Q: The target is a bacterial PIN domain-containing protein, with this sequence: MELMLDNNIVLDHIQRREPFYELSRRACLLGIVGEANTYISVSMLTDLFYLLRKDFGSNGAQAMLENNLSFLKLVSVTPEDAQVALRARWNDFEDCLVARCAEKIGADYIVTRNVKDFAASKVEAVTPEELFARLEQQGFIYEEIDW

The starting binder is a nanobody, numbered sequentially along its chain: QVQLQESGGGLVQAGGSLRLSCAASGNTDSIKNVGWYRQAPGKERELVASILGRILAYYADSVKGRFTISRDNAKNTVYLQMNSLKPEDTAVYYCAAAARFLNPRDISSEDAYDYWGQGTQVTVSS

Backbone model:
Amino acid sequence: MELMLDNNIVLDHIQRREPFYELSRRACLLGIVGEANTYISVSMLTDLFYLLRKDFGSNGAQAMLENNLSFLKLVSVTPEDAQVALRARWNDFEDCLVARCAEKIGADYIVTRNVKDFAASKVEAVTPEELFARLEQQGFIYEEIDW
Amino acid sequence: QVQLQESGGGLVQAGGSLRLSCAASGNTDSIKNVGWYRQAPGKERELVASILGRILAYYADSVKGRFTISRDNAKNTVYLQMNSLKPEDTAVYYCAAAARFLNPRDISSEDAYDYWGQGTQVTVSS
Repeated sequence: MELMLDNNIVLDHIQRREPFYELSRRACLLGIVGEANTYISVSMLTDLFYLLRKDFGSNGAQAMLENNLSFLKLVSVTPEDAQVALRARWNDFEDCLVARCAEKIGADYIVTRNVKDFAASKVEAVTPEELFARLEQQGFIYEEIDW
Repeated sequence: QVQLQESGGGLVQAGGSLRLSCAASGNTDSIKNVGWYRQAPGKERELVASILGRILAYYADSVKGRFTISRDNAKNTVYLQMNSLKPEDTAVYYCAAAARFLNPRDISSEDAYDYWGQGTQVTVSS
């Protein structure tokens, strides 16, 4: 299962952002334990650094991002990707780049708190709650089995 | 390097319960996923339930709500609790294990499982 994660899902996990923490953590946990492949684009790293730097400084933010790359797979953003996204004329260009990256990796879902932002995406966008509901429909139940 | 041994099969009346056990021995630290397959006479082997790793469990539609997969870490044993048994559940049940975490796309592929038990017969009489 291939999951493109929105920045807010990653931030919810890293910063324990209530009330979103528990469900966003579960989506990230699938990548952490290797039961899914979880992805962010390279362009999302700059946004994450900007937001984390405010609280943790430059060295702290970079260390946190490096640790999270153990489970977050990076998707390159090419000049072609930028040109495709600009021609698409989405209201939010950055979200269009995320959707383009999701297509490139053959993502099953884009995981986001704001599914409406991805309404024009070819890859289905779901909230963490919707992700686990879709998994349950496929027979997969979240249990946190301790080994 | 890993051996799996099923137990707990037998004859039971419809509506009854059984608990299957899959005891692992050998290099058990290498095991990342454990599942239960079954094969009825004249049918293909099917995945019944699986623990993917640490947080997801899979159940086939035919057994949802009736079967529960669980693990006892102290005993290196995976269980399949089978409640409300039906004659259609009559099959040989196989424990299977993978040396890697399985993606939901791969869970039902027999080729993804590195180790197999010998099977245990479950017979549900009407």

A: All structures and outcomes here are computer predictions, with no lab measurement behind them.

Q: What happens in the first trial, with Y58H in the binder's CDR2 and I107F in its CDR3?

A: Both original residues rest against the target's F140, and Y58 also meets its G139. The pair is predicted to impair binding severely. No reliable complex emerges, and the two effects cannot be separated. The starting design stays.

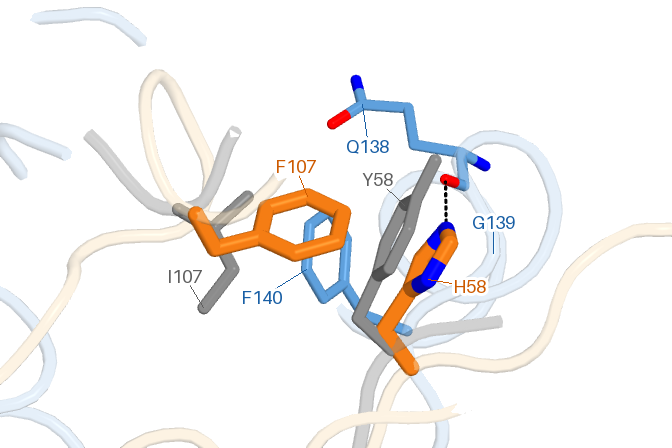
Y58H and I107F near the target's Q138, G139 and F140, with old side chains in gray, new ones in orange and target residues in blue. Here and below, any dashes link polar atoms that lie close in one sampled model; a bond that most other predictions lack is treated as absent in the text.

Q: What about P104S in CDR3?

A: P104 also lies against the target's F140. Predicted binding is essentially unchanged, so the replacement is not kept. Serine still reaches F140, suggesting that the proline ring is dispensable.

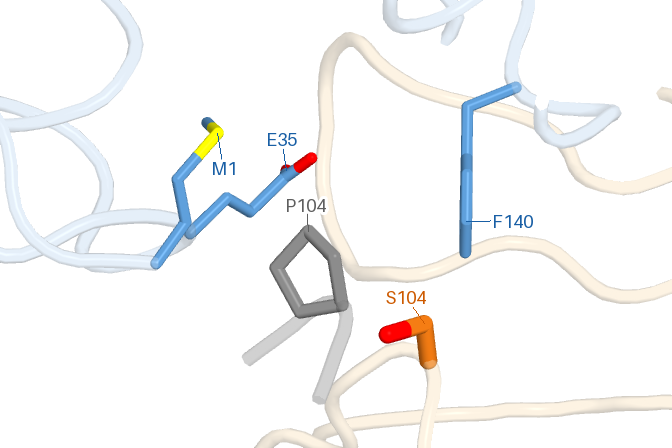
P104S beside the target's M1, E35 and F140.

Q: And Y59S in CDR2?

A: Y59 forms a backbone hydrogen bond with the target's G139 and leans on its I141. Serine is predicted to impair binding greatly, and no dependable pose is found. It could make the same backbone bond, so the missing aromatic ring is the likelier cause. Tyrosine stays.

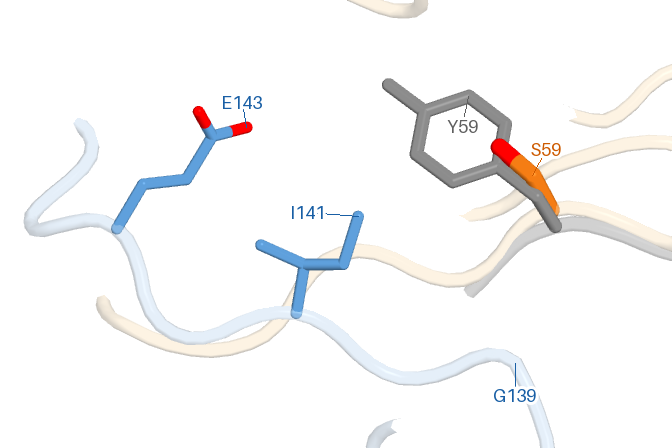
Y59S with the target's G139, I141 and E143.

Q: How does R54I fare, in the same loop?

A: R54 lies against the target's V33 and W147, while its backbone hydrogen-bonds to E35 and I145. The replacement is predicted to impair binding and is dropped. The pose becomes uncertain, but a short, branched side chain may cover tryptophan less well than a long, flexible arginine.

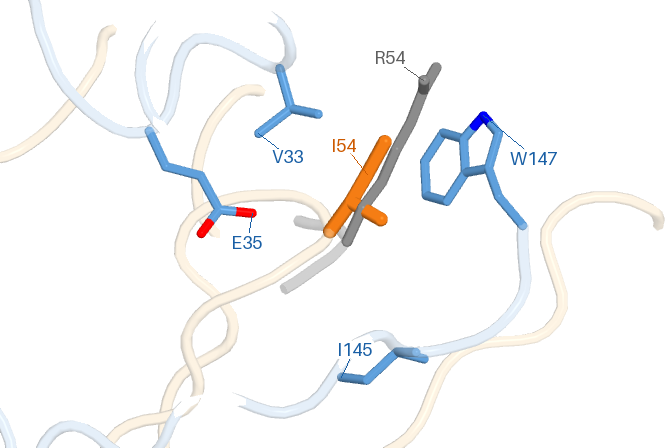
R54I among the target's V33, E35, I145 and W147.

Q: What does R105H do in CDR3?

A: R105 forms a salt bridge with the target's D108. The prediction shows no real change in binding, and arginine stays. Histidine only grazes the target's M1 and D108, so that bridge seems to contribute little.

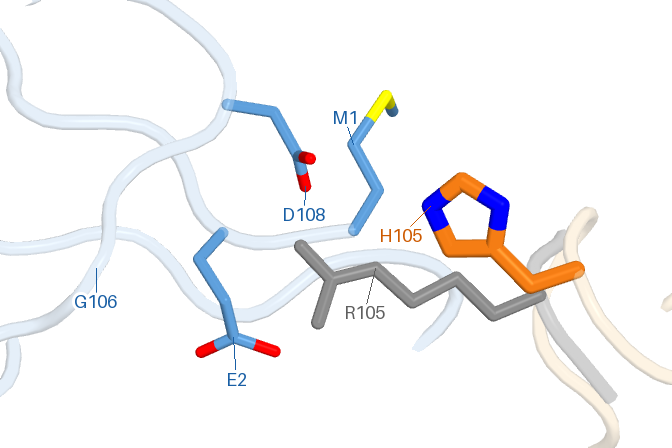
R105H near the target's M1, E2, G106 and D108.

Q: And A57P, in CDR2?

A: The backbone of A57 hydrogen-bonds with that of the target's I141. Proline is predicted to impair binding sharply and is discarded. No trustworthy pose remains, probably because proline lacks an amide hydrogen and restricts the backbone, both awkward for strand-like pairing.

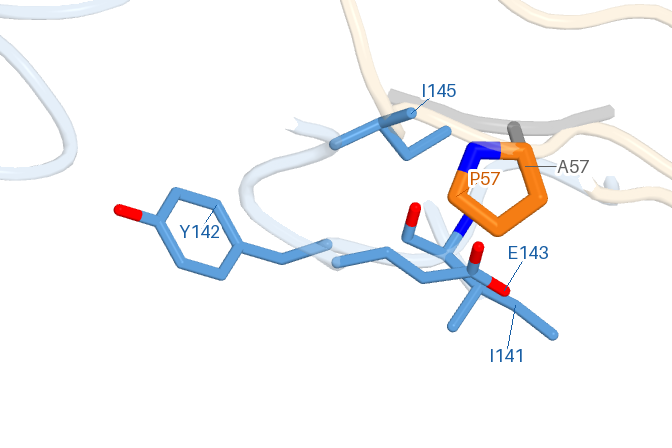
A57P, overlaid on the earlier design's pose, with the target's I141, Y142, E143 and I145.

Q: What about I55L, also in CDR2?

A: I55 nestles among the target's L29, L30, V33, Y142 and E144, with backbone hydrogen bonds to E35 and E143. Leucine is predicted to improve binding, making this the best design so far. It keeps those contacts and also presses against E35. The side chains are the same size, so branching farther from the backbone probably fits this largely hydrophobic pocket better.

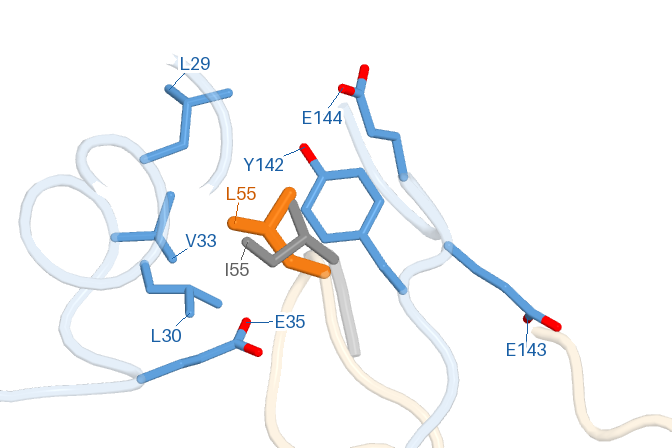
I55L amid the target's L29, L30, V33, E35, Y142, E143 and E144.

Q: On that design, what does P104L do?

A: Here P104 touches the target's M1 and F140. Binding is predicted to stay about level, and proline remains. Leucine meets the same residues, so extra hydrophobic bulk alone appears to gain nothing.

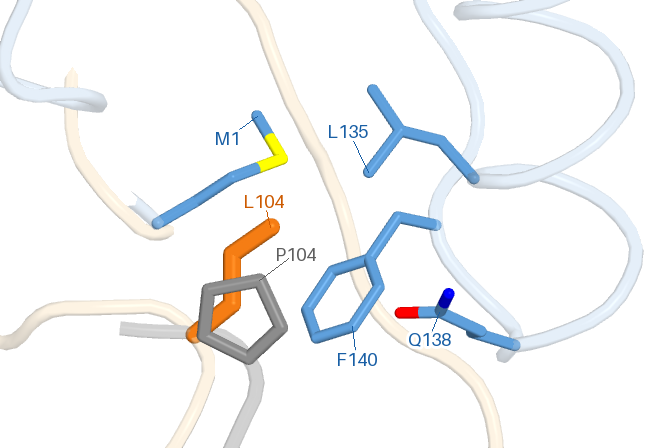
P104L with the target's M1, L135, Q138 and F140.

Q: And L55F?

A: L55 occupies the pocket lined by the target's L29, L30, V33, E35, Y142 and E144. Phenylalanine is predicted to impair binding, so leucine stays. The backbone bonds survive, but packing against L30, E35 and E144 is lost. The rigid ring seems too large or too flat to settle in.

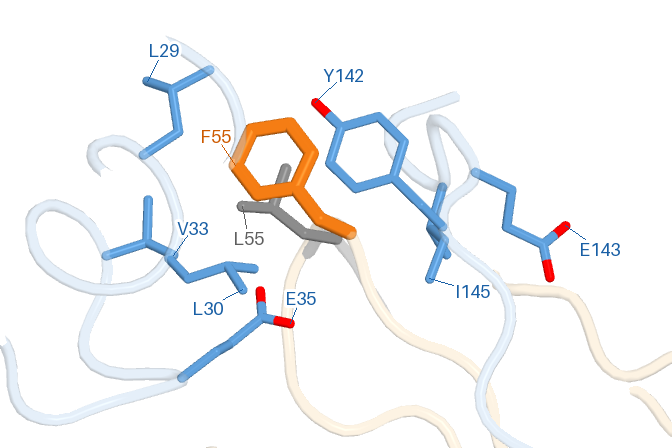
L55F with the target's L29, L30, V33, E35, Y142, E143 and I145.

Q: What happens with Y58R?

A: Y58 covers the target's G139 and F140. Arginine is predicted to impair binding heavily and is not carried forward. With no credible complex to inspect, the reason is an inference: a flexible, charged side chain may be a poor substitute for tyrosine's ring on this patch.

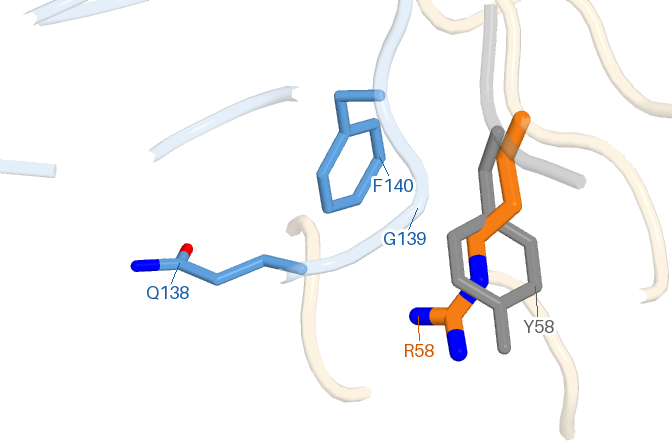
Y58R beside the target's Q138, G139 and F140.

Q: And Y58P together with F101Y in CDR3?

A: Y58 sits on the target's G139 and F140, and F101 on its E35. Together the replacements are predicted to impair binding drastically, and both are dropped. No pose is reliable. Losing tyrosine 58 would fit the earlier trials there, but F101Y may contribute too.

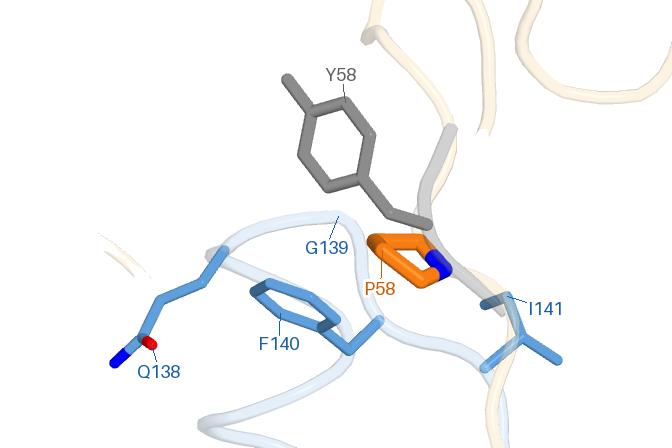
Y58P, overlaid on the earlier design's pose, with the target's Q138, G139, F140 and I141.

Q: What does A57I do?

A: A57's contact is its backbone bond to the target's I141. This replacement is predicted to improve binding and joins I55L in the best design so far. Isoleucine preserves the bond and reaches the target's E143 and I145, although the binder's I51 loses touch with I145. Unlike proline, it suits an extended strand, and it probably covers surface that alanine leaves open.

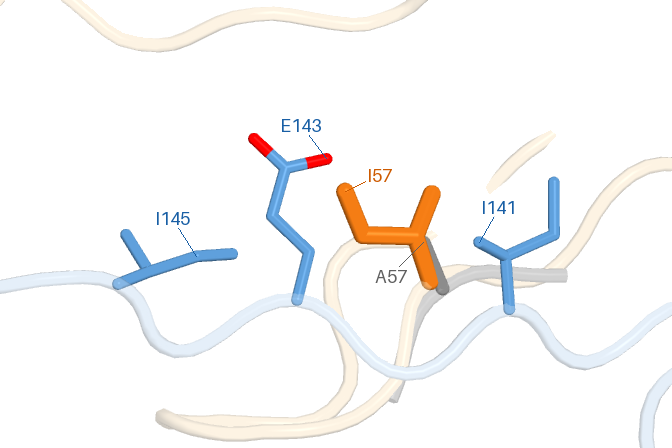
A57I against the target's I141, E143 and I145.

Q: How about L52G with G53P, both in CDR2?

A: L52 rests on the target's E35 and F140, and the backbone of G53 hydrogen-bonds to its W147. The combination is predicted to impair binding badly and is set aside. G52 merely brushes E35 and I145, while P53 contacts E35 but loses the W147 bond. Lost leucine packing, a distorted turn or both could be responsible.

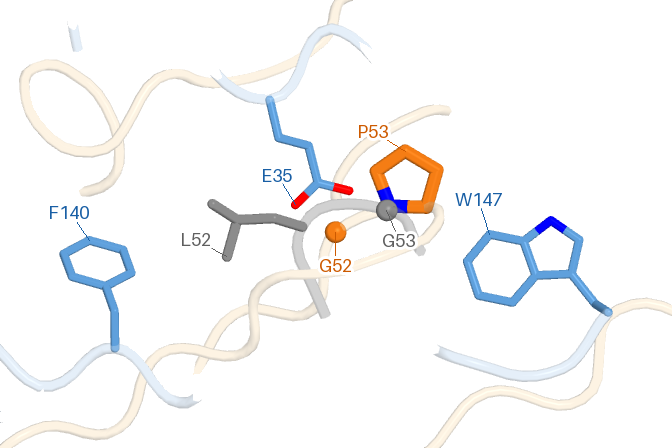
L52G and G53P near the target's E35, F140 and W147.

Q: And P104I?

A: P104 still touches the target's M1 and F140. Isoleucine is predicted to improve binding and becomes part of the best design so far. It keeps both contacts and gains a backbone hydrogen bond with the target's E35, while the binder's L56 now meets F140. Serine and leucine, tried on earlier designs, make no such bond, so isoleucine's branching next to the backbone may help position the loop.

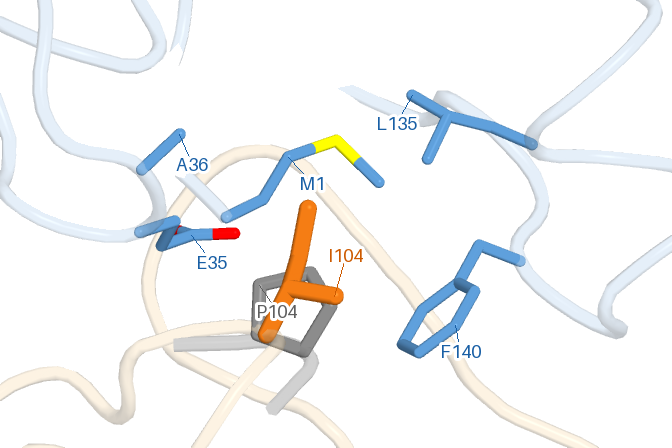
P104I with the target's M1, E35, A36, L135 and F140.

Q: What about N33S in CDR1 with F101P in CDR3?

A: N33 only skims the target's W147, and F101 now lies against its V33. The pair is predicted to improve binding, and both are kept. S33 still just skims W147, and P101 has only faint contact with V33 and E35. The contacts do not explain the gain, and neither replacement can be credited alone.

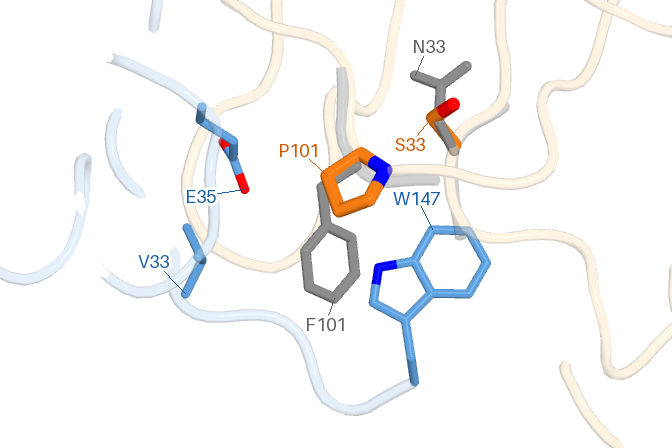
N33S and F101P near the target's V33, E35 and W147.

Q: Which design is best overall?

A: The one carrying N33S, I55L, A57I, F101P and P104I. It has a confidently modelled interface and is predicted to bind far better than the start. Its sequence is: QVQLQESGGGLVQAGGSLRLSCAASGNTDSIKSVGWYRQAPGKERELVASILGRLLIYYADSVKGRFTISRDNAKNTVYLQMNSLKPEDTAVYYCAAAARPLNIRDISSEDAYDYWGQGTQVTVSS

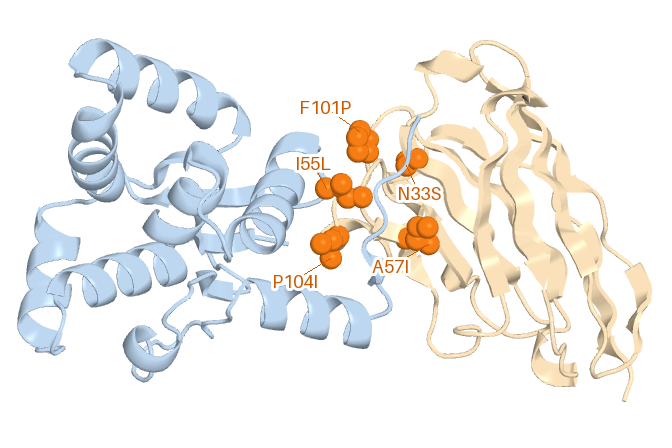
The final complex, with the target in pale blue, the binder in pale orange and side chains that differ from the start as orange spheres.

Q: What does this target want from a binder?

A: The predictions favor a CDR2 that runs like a strand along the target's C-terminal segment, with binder positions 54, 55, 57 and 59 making backbone bonds to its I145, E143, I141 and G139. They favor leucine at 55 for the pocket around the target's L29, L30, V33 and Y142, and isoleucine at 57 to cover its I145. Tyrosines at 58 and 59 are worth keeping, as are R54 against the target's W147 and the L52 and G53 pair.

In CDR3, they favor isoleucine at 104, against the target's M1, L135 and F140, while the salt bridge from 105 appears optional. S33 and P101 are supported only together. The predictions argue against proline at 57, phenylalanine at 55, isoleucine at 54, arginine at 58 and serine at 59. Overall, they favor well-fitted aliphatic side chains that leave the backbone pairing intact.